Client: The target's only tryptophan lies in a largely helical site. The protein is the transcriptional regulator SbtR-like C-terminal domain-containing protein from Microbacterium paludicola.

Its sequence is: MFRVPGHRLSSETEPDPAAALERLLSAALELQLEESGLQSVLLSNQDETDEVREAKREILTTWQGVLARARETGVVRADIDAPRLQRLVCGVEHAARLGPRDDRDVLLAVLLRGIRA

The starting minibinder, 94 residues long, is: GKVKMNKKEEAAAILTYVSAALLALVLLDQAAEEDDDDEKEEIEAEAKKLLRVAFRHKVLLIAYRKGLDDDGLDEKVEKRVDEFLEEYKKRKKQ

Here is the predicted structure of the unmutated complex.
């Protein structure tokens, strides 16, 4: 009896930066969907105090750090930065609200495959 | 004095709360699946720090909306962090 390696990845998969990034993105999408007003605040371009700019900068810097490690391991494309990823997550949130409940997983999987190197 | 926020500061507090809470939650889930005890502790410590940031802004937002001052802020934040982590640990024990 033969075992095909490509068909048995569930128990021998090593932790990797792609899985860590996926967990962060999945949690971000879920929270944004449950906080219905969150997307409009994230996309606001109103004049902001230094406090708002600093908070947004810290959020983007956190994501830039995660993406930098993902690039170093060859997991994510070089042309995906934190601002683009933030807008993609917000776009996926909007699309998920328009369709059936199962769309989140499909849309997230498309996003993750699209940002892979 | 009373906590004051305009709509812009309210948005910033919400942004900080949401982002920190989200990162902390994901990190706690990753720590729960981590077999390496040292790495697990490191992830949990980072998640706890993020929870403190998240609940600080949530407590301040509530105080602003209710016209309250910030008396007992640190105690309220640590209580919320401790309660959250204890609840999380209980769910892990199933």
């Amino acid at each position: 009896m033969f075992r095909v390696p490509g068909h048995r990845l569930s128990s021998e998969t090593e932790p990797d930066p792609a899985a860590a990034l996926e967990r962060l993105l999945s949690a971000a999408l879920e929270l944004q969907l449950e906080e219905s007003g969150l997307q409009s605040v994230l996309l606001s371009n109103q004049d902001e105090t230094d406090e708002v700019r600093e908070a947004k900068r810290e959020i983007l810097t956190t994501w830039q750090g995660v993406l930098a490690r993902a690039r170093e391991t060859g997991v994510v494309r070089a042309d995906i930065d934190a601002p683009r990823l933030q807008r993609l997550v917000c776009g996926v949130e909007h699309a998920a609200r328009l369709g059936p409940r199962d769309d989140r997983d499909v849309l997230l999987a498309v996003l993750l495959r699209g940002i892979r190197a | 004095g009373k906590v004051k926020m305009n709509k812009k500061e309210e948005a910033a507090a919400i942004l900080t709360y949401v982002s920190a809470a989200l990162l902390a939650l994901v990190l706690l889930d990753q720590a729960a699946e981590e077999d390496d005890d040292d790495e697990k502790e490191e992830i949990e410590a980072e998640a706890k720090k993020l929870l403190r940031v998240a609940f600080r802004h949530k407590v301040l937002l509530i105080a602003y909306r209710k016209g309250l001052d910030d008396d007992g802020l640190d105690e309220k934040v640590e209580k919320r962090v401790d309660e959250f982590l204890e609840e999380y640990k209980k769910r892990k024990k199933q």

How do they meet?

Consultant: All structures and binding changes here come from computation, with nothing measured. The binder's first helix lays Leu15, Val18 and Leu22 along a nonpolar strip that includes target Leu31, Leu38 and Val41. Further along, binder Glu33 forms a salt bridge with target Arg23.

Client: Each swap goes into the running best binder. Would you keep Ile14Leu or drop it?

Consultant: Either way; predicted binding doesn't shift, so the starting design stays. On the first helix, isoleucine has no steady target contact, and leucine only grazes target Glu35 as the pose moves.

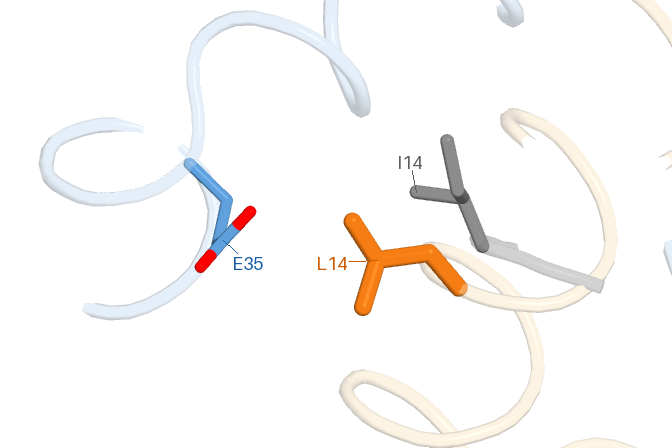
Ile14Leu near target Glu35, with the old side chain gray, the new one orange and target residues blue. Each close-up shows one of several predicted models, with close polar atoms joined by dashes; a bond that most other predictions lack is treated as absent in the text.

Client: How does Leu22Phe stack up against the running best?

Consultant: Roughly level, by prediction. Leucine nestles against target Ala27, Ala28 and Leu31. The phenylalanine mutant can't be placed reliably, so the larger ring's contacts are unknown.

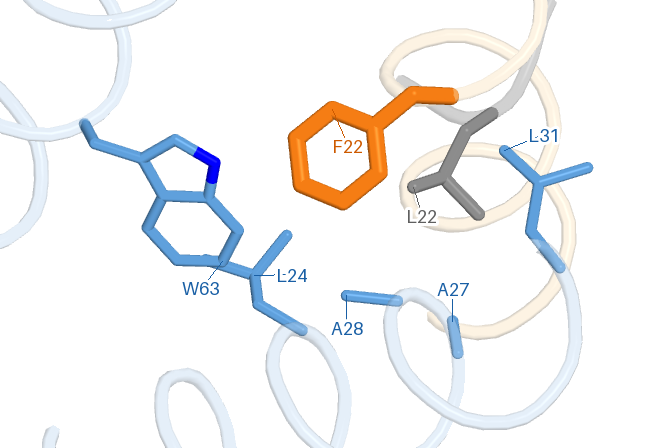
Leu22Phe with target Ala27, Ala28, Leu31 and Trp63.

Client: What consequence does Ala11Pro have?

Consultant: None is expected for binding. Alanine brushes target Val41. Proline can disturb a helix, but this mutant's pose is too uncertain to interpret.

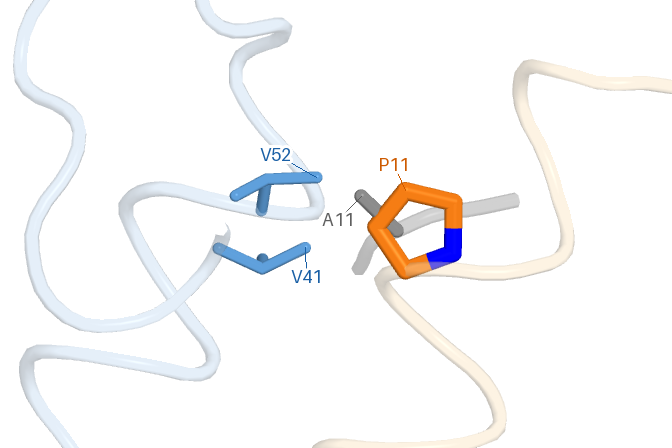
Ala11Pro with target Val41 and Val52.

Client: Is Thr16Val an improvement?

Consultant: No; modelled binding is neither better nor worse. Replacing a hydroxyl with a methyl turns a light touch on target Ala55 into packing. The pose shifts, and binder Leu15 trades target Lys56 for Leu38.

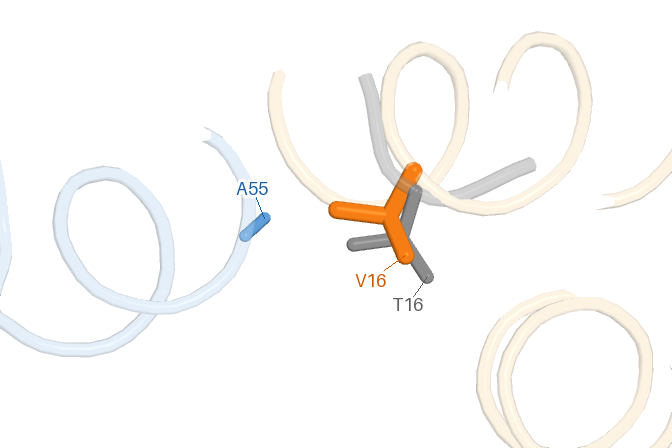
Thr16Val beside target Ala55.

Client: In what direction, if any, would Gln30Glu move binding?

Consultant: It is predicted to stay put. Glutamine, late in the first helix, rests against target Arg23. Glutamate could in principle pair with that arginine, yet makes no lasting contact.

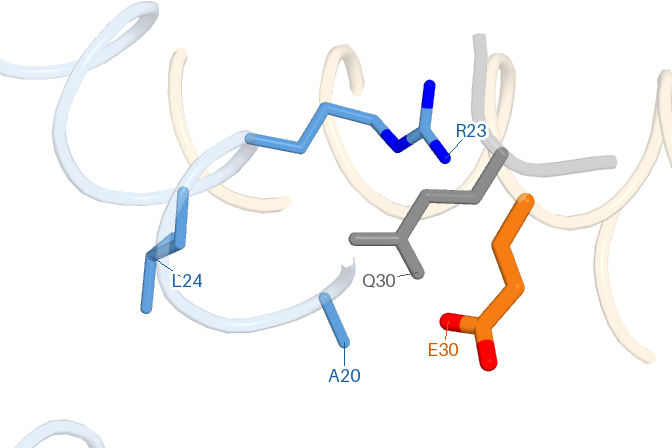
Gln30Glu with target Ala20, Arg23 and Leu24.

Client: Would you keep Leu22Gly?

Consultant: Either way; computed binding holds. Glycine gives up leucine's packing and only skims target Ala27 and Leu31. In the shifted pose, binder Leu15 exchanges target Lys56 for Leu38, and binder Glu34 meets target Pro15, which may compensate.

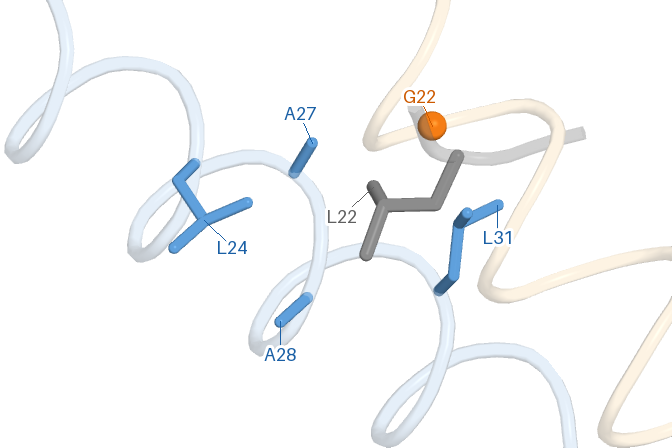
Leu22Gly with target Leu24, Ala27, Ala28 and Leu31.

Client: How does Ser19Ala compare with the running best?

Consultant: About level in the predictions, so serine stays. Both side chains sit against target Ile59 from the middle of the first helix. The pose moves, pairing binder Lys58 with target Glu35 but bringing binder Glu33 near the like charge of target Glu14. Those effects may cancel.

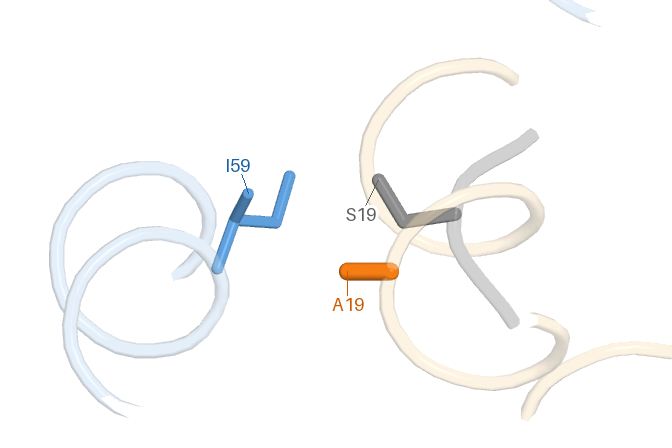
Ser19Ala beside target Ile59.

Client: What does Lys8Asp do to binding?

Consultant: Predicted binding is unchanged. Early in the first helix, lysine grazes target Glu48, while aspartate grazes target Asp47, Thr49 and Val52. These contacts may be too light for the charge reversal to matter.

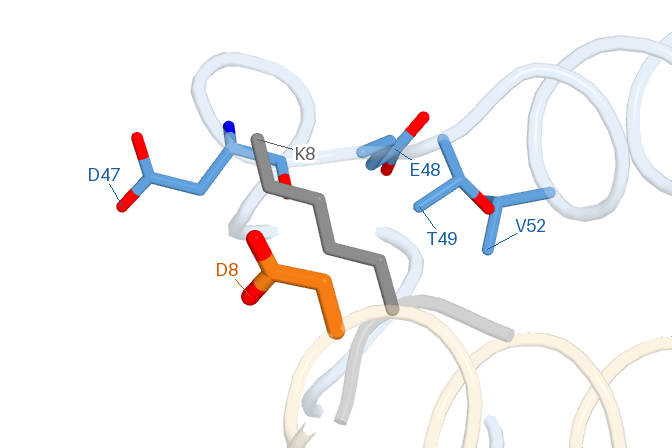
Lys8Asp with target Asp47, Glu48, Thr49 and Val52.

Client: Does Val18Leu improve binding?

Consultant: No, it is computed to be no better or worse. Valine contacts target Leu31 and Leu38; the longer leucine keeps only Leu31. As the pose adjusts, gains accompany losses: binder Leu15 picks up target Leu38, for instance, while binder Leu22 loses target Ala28.

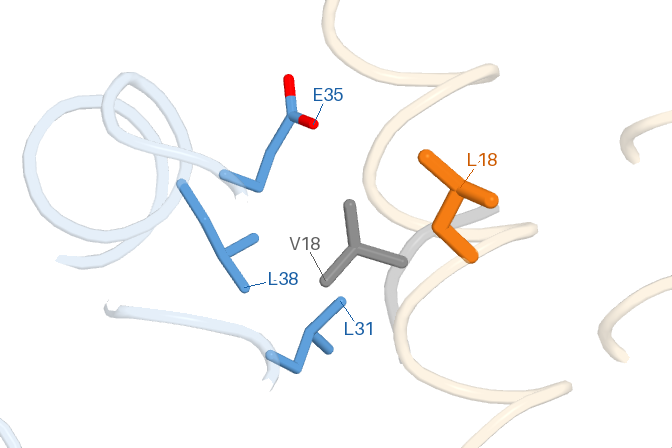
Val18Leu with target Leu31, Glu35 and Leu38.

Client: Which way would Gln30Asn move binding?

Consultant: Neither way, as modelled. The shorter amide leaves target Arg23 and just reaches target Ala20 in a shifted pose. Together with the glutamate mutant, this suggests glutamine's contact is dispensable.

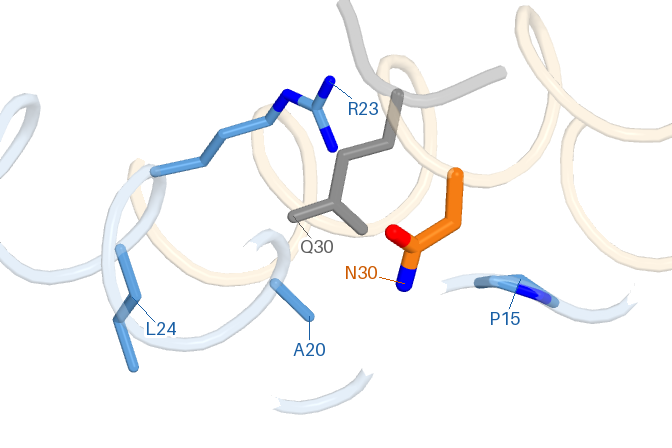
Gln30Asn with target Pro15, Ala20, Arg23 and Leu24.

Client: Keep or drop Leu22Glu?

Consultant: Either; expected binding doesn't move, and leucine stays. The pose changes, with glutamate retaining target Ala28, losing Ala27 and Leu31, and hydrogen bonding to the target's tryptophan, Trp63. That bond may offset the cost of putting a charge among nonpolar residues.

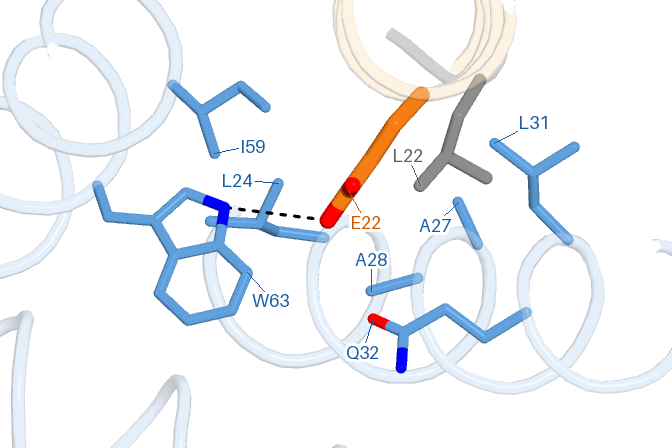
Leu22Glu with target Ala27, Ala28, Leu31 and Trp63.

Client: Where does Glu9Leu stand against the running best?

Consultant: Roughly even on predicted binding. Neither side chain holds a target contact from this first-helix position, although the pose shifts and binder Lys8 settles against target Thr49.

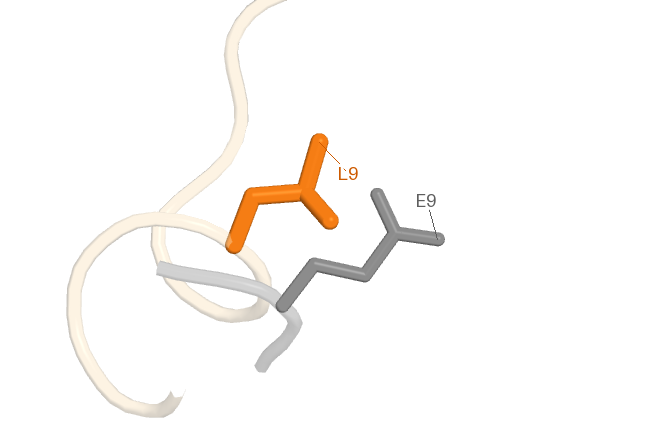
Glu9Leu, with the old binder laid onto the new pose and no target residue close enough to draw.

Client: What consequence does Leu23Lys have?

Consultant: Predicted binding becomes far stronger, and this mutant is the new running best. Leucine lightly touches target Leu24 and Thr62; lysine keeps only the touch on Thr62, so its own contacts don't explain the gain.

The pose shifts, however. Binder Lys8 now packs against target Thr49, binder Ala11 against target Val41, and binder Ile14 against target Leu38, while binder Val26 leaves target Leu24. The benefit plausibly comes from seating the early part of the first helix more closely.

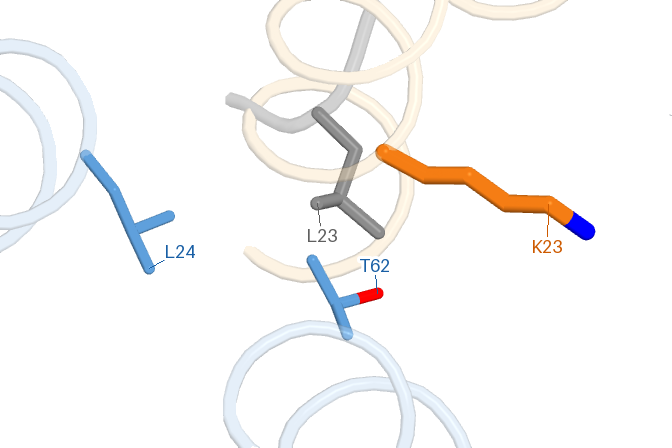
Leu23Lys with target Leu24 and Thr62.

Client: Is adding Leu61His an improvement?

Consultant: No; computed binding is much the same, so leucine stays. Either residue skims target Glu35 from the second helix. Binder Arg65 loses its salt bridge to that glutamate, binder Lys58 its packing with target Glu34, and binder Leu15 its contact with target Ala55. The contacts don't explain why these losses cost so little.

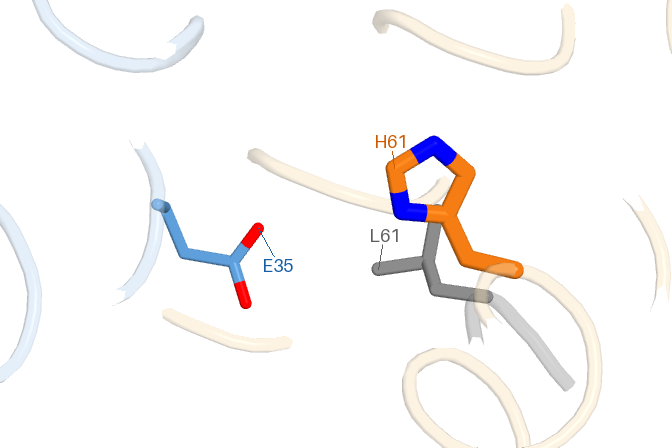
Leu61His beside target Glu35.

Client: With binder Lys23 in place, in what direction would Ser19Ala move binding?

Consultant: Upward, by prediction, and the swap joins the running best. Alanine lies against target Ile59 just as serine does, and binder Leu15 loses target Ala55, so no new contact accounts for it. Alanine favors helices and suits a nonpolar neighbor. Since the same swap is neutral in the starting design, those advantages may count only in the pose that comes with Lys23.

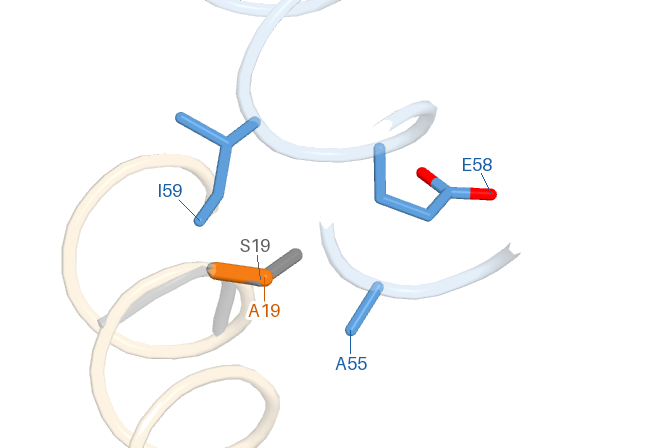
Ser19Ala with target Ala55, Glu58 and Ile59.

Client: Would you keep Glu46Leu or drop it?

Consultant: Either way; modelled binding is unmoved, and glutamate stays. This second-helix position makes no steady contact with the target, whether charged or nonpolar.

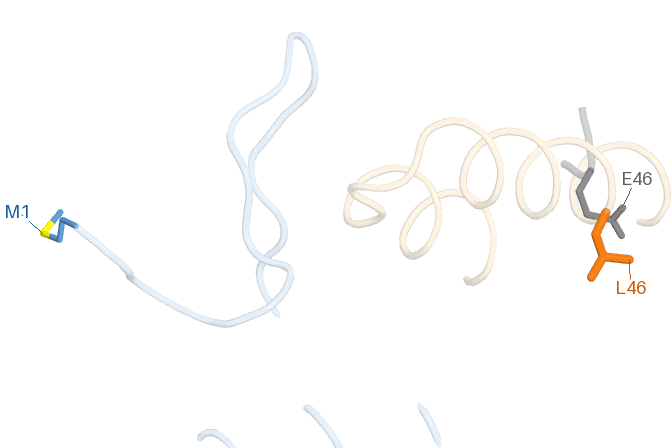
Glu46Leu with target Met1.

Client: How does Glu33Asp stack up?

Consultant: Roughly level in predicted binding, so it isn't carried forward. In the running best, binder Glu33 lies against target Glu14 and Pro15 and has a backbone hydrogen bond with target Arg8. The shorter aspartate retains only Pro15, and the pose shifts, costing binder Asp29 its packing against target Arg23. This end of the helix seems forgiving.

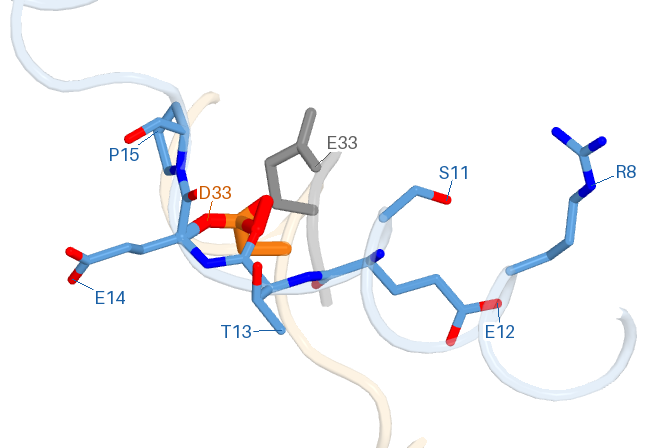
Glu33Asp with target Arg8, Glu14 and Pro15.

Client: Which design is best overall?

Consultant: The one carrying Leu23Lys and Ser19Ala, which is predicted to bind far better than the start and has a confidently modelled interface.

Its sequence is: GKVKMNKKEEAAAILTYVAAALKALVLLDQAAEEDDDDEKEEIEAEAKKLLRVAFRHKVLLIAYRKGLDDDGLDEKVEKRVDEFLEEYKKRKKQ

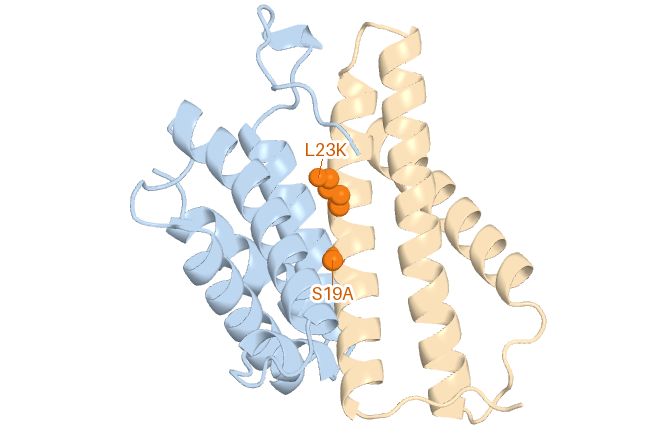
The final complex, with the target pale blue, the binder pale orange, and the Leu23Lys and Ser19Ala side chains as orange spheres.

Client: So what does this target want from a binder?

Consultant: The predictions favor a helix with a nonpolar face. Binder Ala11, Ile14, Leu15, Val18, Ala19, Leu22 and Val26 cover a surface including target Leu24, Leu31, Leu38, Val41, Leu42, Ile59 and Val66. Polar partners surround it: binder Tyr17 hydrogen bonds to target Glu34, and binder Asp29 pairs with target Arg23. Binder Lys58, Arg65 and Arg91 supply positive charge for the target's Glu30, Glu34 and Glu35.

The clearest preferences are lysine over leucine at binder position 23 and, alongside it, alanine over serine at 19. Position 22 is surprisingly tolerant despite its packing. No swap is predicted to do clear harm, so what to avoid is mostly unrewarded change: extra bulk at 18, or leucine at the noncontacting positions 9 and 46. Proline at 11 and phenylalanine at 22 deserve more caution, since they leave the pose uncertain for no predicted gain.